The starting design was a 63-residue helical minibinder against a Rhizobium addiction module toxin of the RelE/StbE family.

Target sequence: MKLLWSAKAASDRKRAIQFIADKNVGAAIGQLDEIERQTDFLIDQPEIGRPGRIDGTRELVISRTSLIVIYRVRQKLKQVEILRLVHGAQKWPPKS

Starting design: QEYTPADILKHFVLALAYVKKGEFKAANEIIDHMLDIAEKQPELKELVDKEVKDIRAEIKKNQ

Predicted structure:
């Protein structure tokens, strides 16, 4: 399958990594490496995340980080689309 | 070798760390690498141009 980052998810990733880098740039690079490594597993195993709190989504907890990837599987398009990246302490989904 | 948007983000955060330390030569060297990537991989040019603009703005603020 193909792995795609939505514009919102790419923005979420940049914001999360910048927040860490303000205190420790080495830690920020390490966590970005973990995000990339673990989301790459979704290419061959899109089902490894848990069913998401929003219908039609799944959630992958990124081990060795406090981050959660929210994604959906588009079987007809053979795509895994990363929709959001959130911190585990964040309220998800956000209230209307 | 092919670079990804995540590789551009790595360059960005490293460059900003150098800027905040006042190490502008090192930050500009990273900018040069990013621009070389964009020249070789045109699909990354828009992203690189945006990130380089932000790094250069931060350099200006810290001079």
């Amino acid at each position: 399958m193909k792995l795609l980052w939505s514009a919102k998810a790419a923005s979420d990733r940049k914001r999360a990594i910048q927040f860490i880098a303000d205190k420790n740039v080495g830690a920020a690079i390490g966590q970005l490496d973990e995000i990339e490594r673990q989301t790459d597993f979704l290419i061959d195993q899109p089902e490894i995340g848990r069913p998401g709190r929003i219908d039609g989504t799944r959630e992958l907890v990124i081990s060795r980080t406090s981050l959660i990837v929210i994604y959906r599987v588009r079987q007809k398009l053979k795509q895994v689309e990363i929709l959001r990246l959130v911190h585990g302490a964040q309220k998800w989904p956000p209230k209307s | 070798q092919e670079y990804t948007p995540a590789d551009i983000l790595k360059h960005f955060v490293l460059a900003l760390a150098y800027v905040k330390k006042g190490e502008f030569k090192a930050a500009n060297e990273i900018i040069d690498h990013m621009l070389d990537i964009a020249e070789k991989q045109p699909e990354l040019k828009e992203l690189v141009d945006k990130e380089v603009k932000d790094i250069r703005a931060e350099i200006k603020k810290n001079q």

All structures and binding changes here are a prediction model's assessment of each variant's interface, and none was measured.

The binder's first helix lay across a helical face of the target. In the middle, binder L9 rested against target R13, K14, I17 and L32, while binder K10 touched target L32 and formed a salt bridge with target D33. Binder F12 covered target K14 and Q18, and binder A6, V13, L14 and A17 met target E36, A21, I29 and V25, respectively. Farther along, binder K20 paired with target D22. From the binder's third helix, E51 and D54 formed salt bridges with target K14, which also lay near the positive charge of binder K50.

## Step 1: L9Q

Replacing binder L9 with glutamine was strongly disfavored by the calculation. The leucine had nestled among target R13, K14, I17 and L32, and the variant could not be placed reliably on the target. A polar amide is probably a poor match for the hydrocarbon surfaces of those side chains.

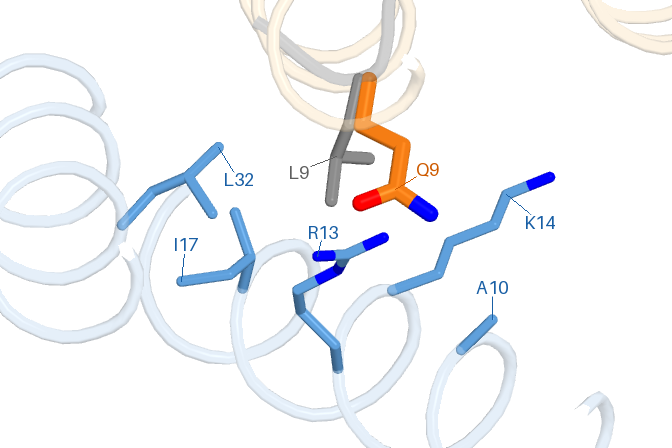
L9Q, overlaid on the earlier pose, with the old side chain gray, the new one orange, and target A10, R13, K14, I17 and L32 blue. Each close-up shows one of several predicted models, with close polar atoms joined by dashes; the text goes by what most predictions agree on, which may be fewer bonds.

## Step 2: F12L

The calculation disfavored F12L in the binder. The phenylalanine ring had lain against target K14 and Q18, whereas leucine only grazed them, suggesting that the smaller side chain covered too little of this surface.

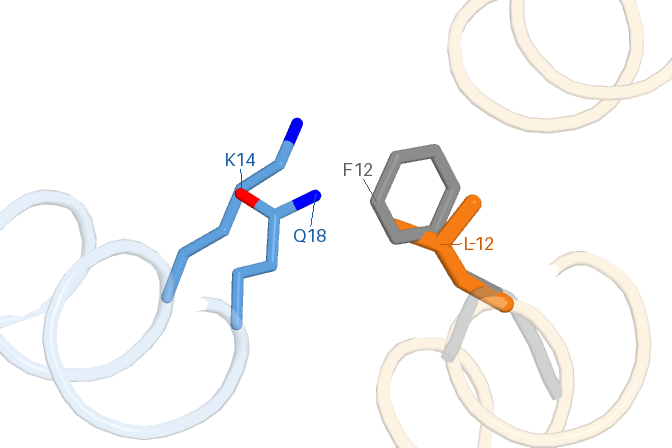
Binder F12L beside target K14 and Q18.

## Step 3: A6S

The binder replacement A6S was favored and became the running best. Alanine had sat against target E36, while serine made only light contact with target L32 and E36. Nearby, binder loop residue T4 gained a hydrogen bond to target E36, so the benefit may have been indirect, arising from how this end of the binder settled.

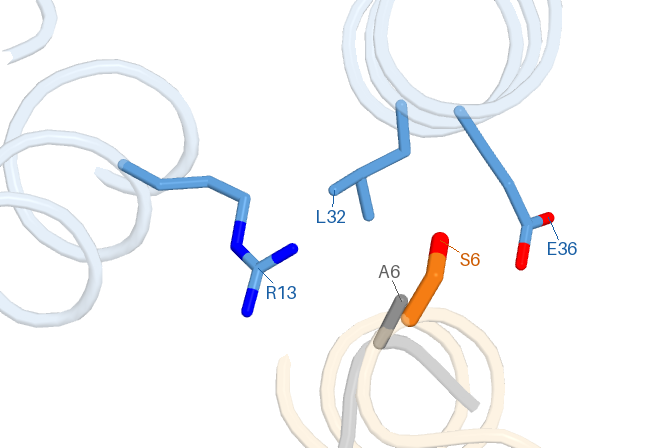
Binder A6S with target R13, L32 and E36.

## Step 4: K10M

Methionine in place of binder K10 was heavily disfavored. In the running best, lysine lay along target I29 and L32 and formed a salt bridge with target D33. The variant had no dependable placement. Since methionine keeps a long, flexible chain but lacks the charge, losing the salt bridge is a likely cause.

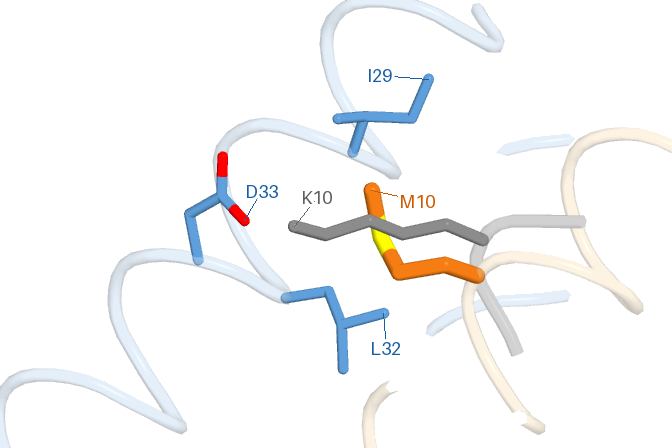
Binder K10M with target I29, L32 and D33.

## Step 5: F12R

The calculation favored binder F12R, which was carried forward alongside S6. Phenylalanine had contacted target K14 and Q18, and arginine stayed against that lysine despite their like charges. Binder S6 and V13 gained contact with target E36 and I29, respectively, while binder E51 lost its packing against target K14. The gains along the first helix may have outweighed the repulsion, though the contacts give no clear explanation.

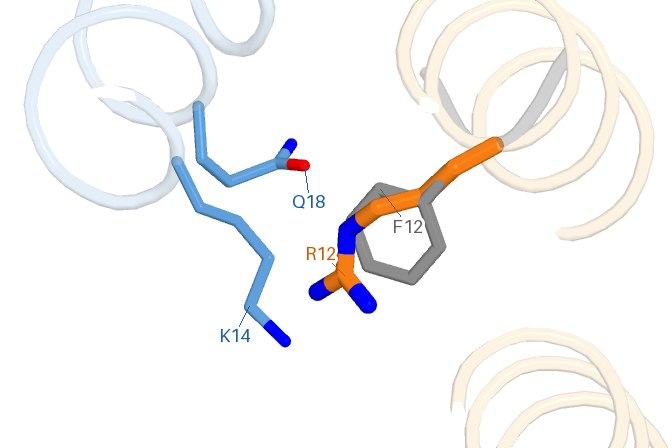
Binder F12R beside target K14 and Q18.

## Step 6: V19A and K50E

Together, binder V19A and K50E were favored, and both joined S6 and R12 in the running best. Position 19 had no persistent target contact with either side chain. Binder K50 had none by this stage either, but E50 formed a salt bridge with target K14. Another acid beside that lysine is a plausible source of the gain, although neither replacement was tested alone.

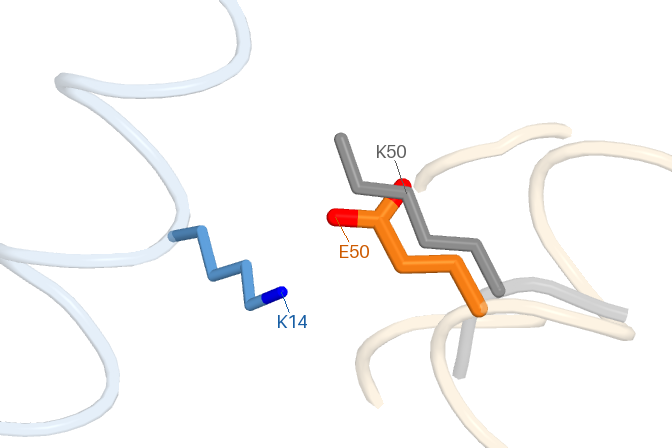
Binder K50E next to target K14.

## Step 7: S6D

Aspartate at binder position 6 was strongly disfavored. Where serine had brushed target L32 and E36, aspartate formed a salt bridge with target R13 but also pressed against the negatively charged target E36. Binder L9 lost contact with target K14, and binder V13 with target A21. Repulsion and looser central packing apparently cost more than the new bridge supplied.

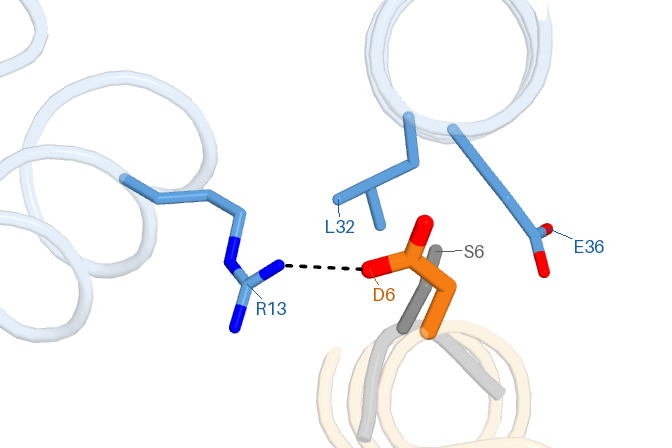
Binder S6D among target R13, L32 and E36.

## Step 8: R12A

The calculation disfavored binder R12A by a wide margin. In the running best, arginine lay against target K14 and now also hydrogen-bonded to target Q18. Alanine held no lasting contact, and binder L9 and V13 again parted from target K14 and A21. This position seems to need a side chain long enough to reach the target, which may also steady its neighbors.

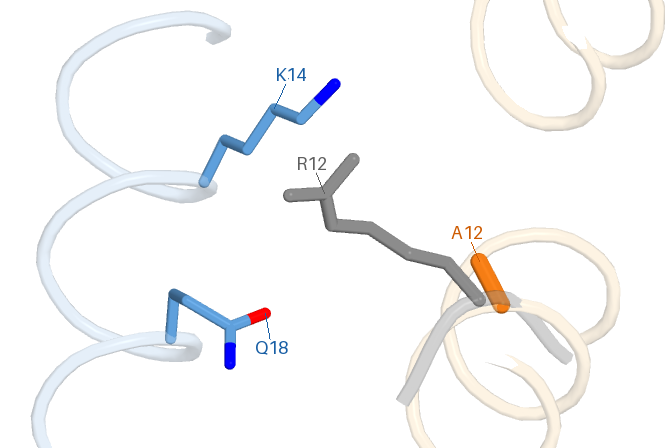
Binder R12A with target K14 and Q18.

## Step 9: K10G and L16M

The binder pair K10G and L16M was strongly disfavored, and the variant's placement was uncertain. Glycine removed the side chain that had engaged target I29, L32 and D33, and it also tends to destabilize helices. Binder L16 had only skimmed target Q18. Step 4 makes the missing lysine the likelier cause, but the two effects were not separated.

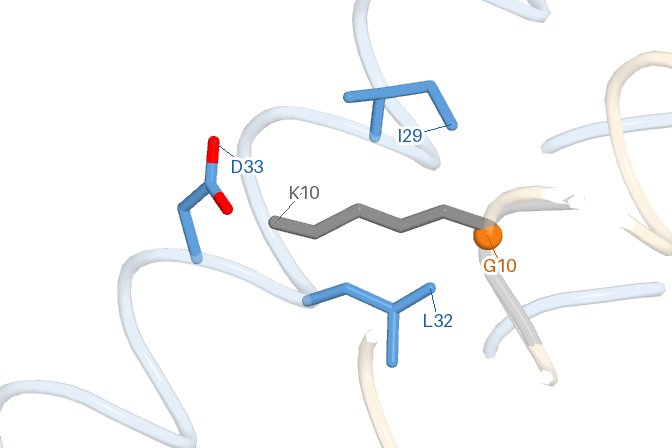
Binder K10G, overlaid on the earlier pose, with target I29, L32 and D33.

## Step 10: K10F and V13K

Combining binder K10F and V13K was also heavily disfavored. No trustworthy arrangement of the complex emerged. Phenylalanine could not replace the lysine's salt bridge to target D33, and the new lysine put a charge where valine had met the nonpolar target A21 and I29. Either change could have contributed.

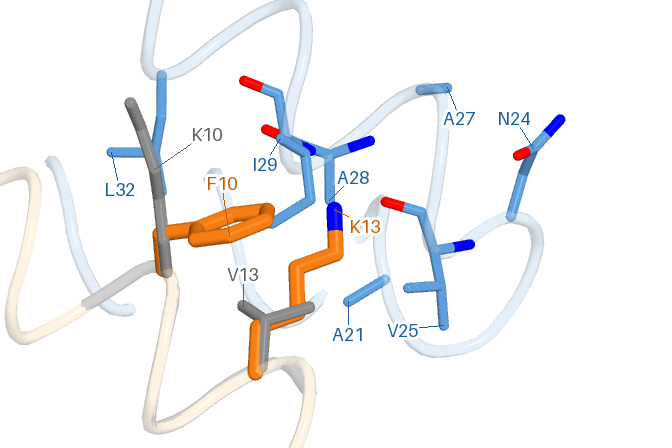
Binder K10F and V13K, overlaid on the earlier pose, with target residues including A21, V25, I29 and L32.

## Step 11: R12L

Leucine in place of binder R12 was disfavored by the calculation. As in step 2, it made only glancing contact with target K14 and Q18, and it could not supply arginine's hydrogen bond to the latter. The salt bridge from binder E50 to target K14 also disappeared, so the cost may have extended to the third helix.

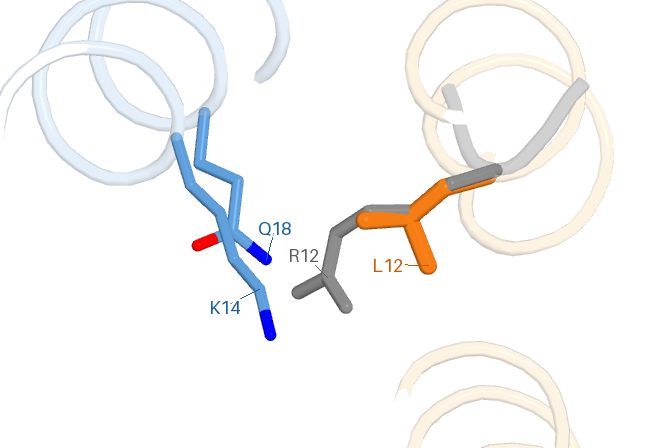
Binder R12L beside target K14 and Q18.

## Step 12: S6I and L9Y

The calculation strongly disfavored binder S6I with L9Y. Isoleucine made fuller contact than serine, against target R13, L32 and E36, and tyrosine kept leucine's partners, target R13, K14 and L32. However, binder E50 lost its salt bridge to target K14. The added bulk may have shifted the binder, though neither replacement can be singled out.

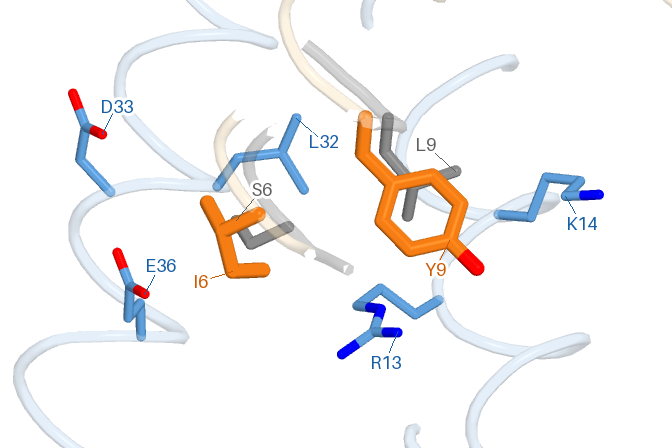
Binder S6I and L9Y with target R13, K14, L32, D33 and E36.

## Step 13: S6Y and D54W

Binder S6Y and D54W were disfavored as a pair. Tyrosine reached much more of the target than serine had, hydrogen-bonding to target R13 and lying against it and target L32, I35 and E36. Tryptophan gave up the aspartate's salt bridge to target K14 and found no stable contact. That loss may have masked a useful tyrosine, or both changes may have hurt.

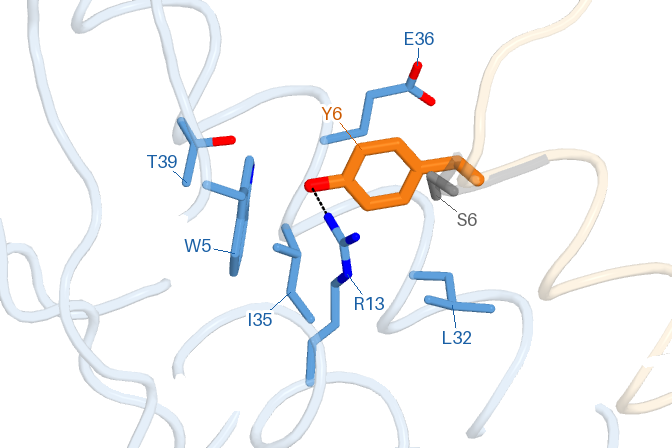
Binder S6Y with target W5, R13, L32, I35, E36 and T39.

## Step 14: L9E

Glutamate at binder position 9 was strongly disfavored. Of leucine's contacts with target R13, K14 and L32, only the last remained, and no salt bridge formed with either basic residue. Taken with step 1, this suggests that the site calls for nonpolar packing despite the charges around it.

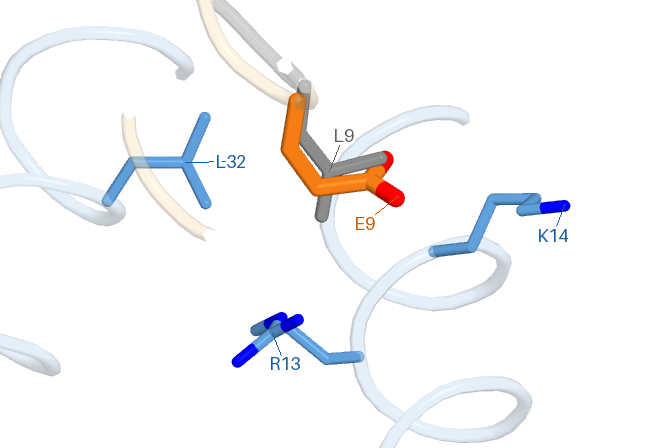
Binder L9E among target R13, K14 and L32.

## Step 15: V13L

The calculation disfavored binder V13L. Valine had touched target A21 and I29, whereas leucine met target I17 and Q18. Binder L9 gained target I17 but lost target R13, binder K10 lost target I29, and binder T4 no longer hydrogen-bonded to target E36. One extra carbon seems to have been enough to disturb the fit along the helix.

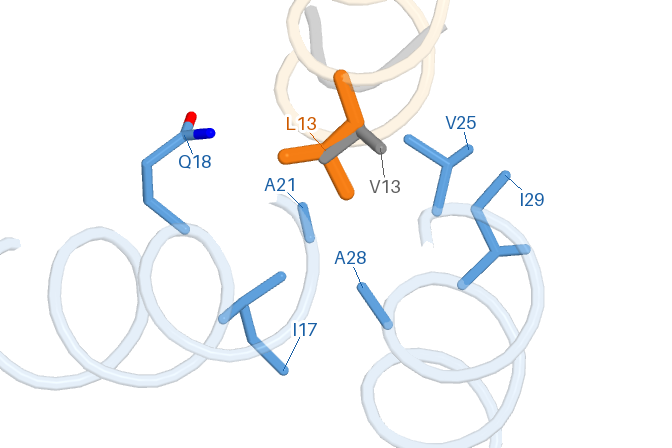
Binder V13L with target I17, Q18, A21, V25, A28 and I29.

## Step 16: A17R

Replacing binder A17 with arginine was heavily disfavored. Alanine had only just reached target V25, while arginine rested against it, as binder V13 now did too. These added contacts do not explain the result, although confining a large charged group beside a nonpolar patch could be costly.

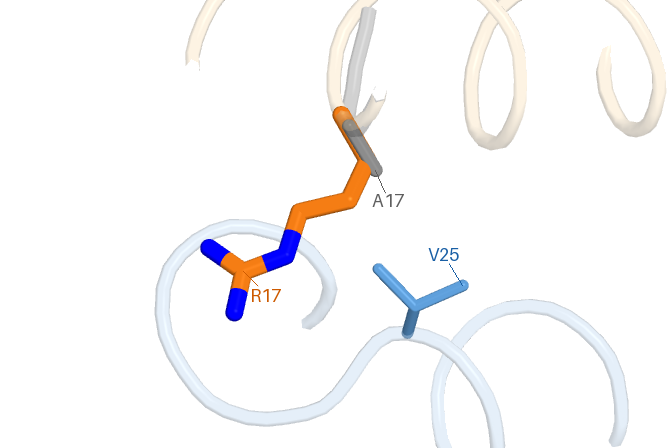
Binder A17R next to target V25.

## Step 17: S6A

Returning binder S6 to alanine was strongly disfavored by the calculation. Serine's light touch on target L32 and E36 gave way to alanine's closer contact with that glutamate. The direction agreed with step 3, but the effect was larger in this later background, and the small change in contacts does not account for its size.

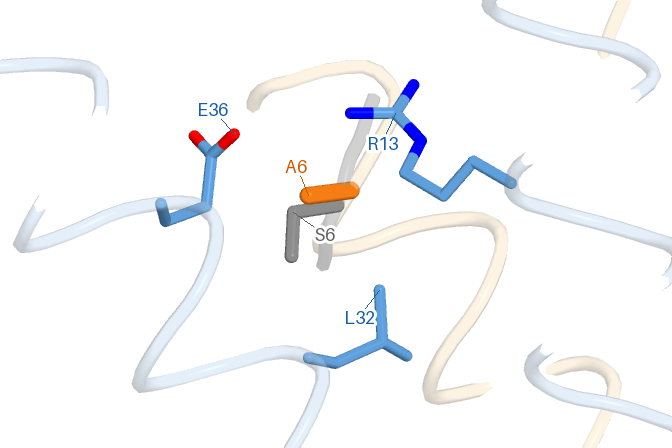
Binder S6A with target R13, L32 and E36.

## Step 18: K20H and E51W

Binder K20H with E51W was disfavored by a large margin. The original residues had formed salt bridges with target D22 and K14, respectively, and the variant could not be positioned with confidence. Histidine is mostly neutral and tryptophan is uncharged, so both bridges were probably lost, though the share of each is unknown.

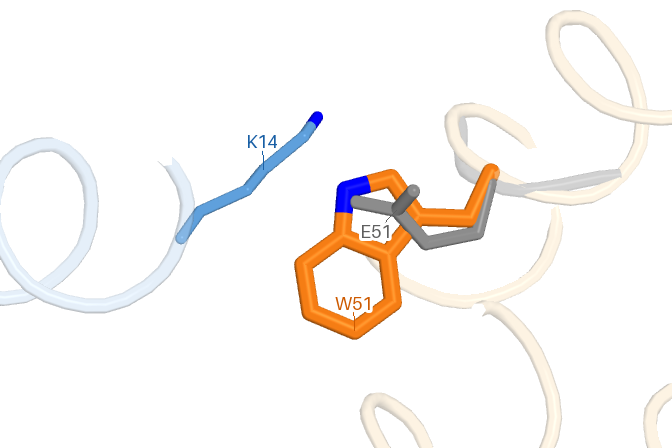
Binder E51W, overlaid on the earlier pose, with target K14.

## Step 19: T4R

The calculation was essentially indifferent to binder T4R, and it was not carried forward. Threonine's hydrogen bond to target E36 was exchanged for packing against that residue and salt bridges with target E36 and D40. Binder S6 gained a hydrogen bond to target E36, and binder L9 a contact with target I17. Salt bridges from a loop may repay little more than the cost of ordering a long side chain and displacing water.

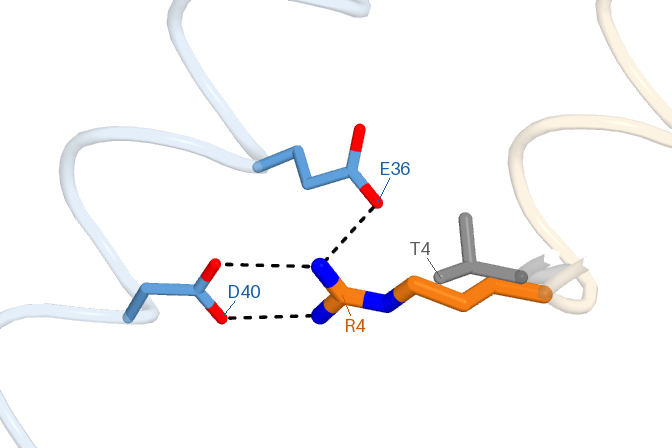
Binder T4R with target E36 and D40.

## The final design and what the target wants

The best design was the one from step 6, carrying A6S, F12R, V19A and K50E. The calculation strongly favored it over the start, and its interface was predicted with confidence.

Final design: QEYTPSDILKHRVLALAYAKKGEFKAANEIIDHMLDIAEKQPELKELVDEEVKDIRAEIKKNQ

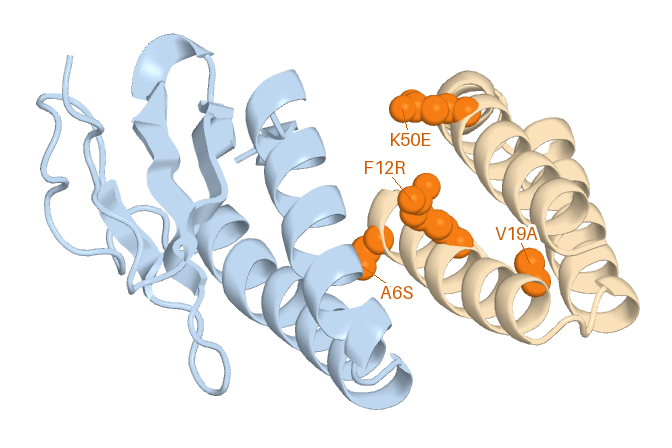
The final complex, with the target pale blue, the binder pale orange, and the side chains that differ from the start as orange spheres.

The predictions favor a first helix with a closely fitted nonpolar center: leucine at binder position 9 against target R13, K14 and L32, and valine at binder position 13 against target A21 and I29. Beside these, they favor long side chains that combine packing with a polar interaction, namely binder K10 reaching target D33 and binder R12 reaching target Q18. At binder position 6, small, neutral serine was preferred to alanine and aspartate, while bulky residues were tried only in pairs. Binder position 4 accepted either threonine or arginine facing target E36.

Complementary charges complete the favored interface, with binder E50, E51 and D54 gathered around target K14 and binder K20 paired with target D22, although none of these was varied alone.

The predictions argue against glutamine or glutamate at binder position 9, loss of the lysine at 10, shorter aliphatic residues at 12, leucine at 13 and arginine at 17. Extra contacts were not enough in themselves, as several variants added them and were still disfavored.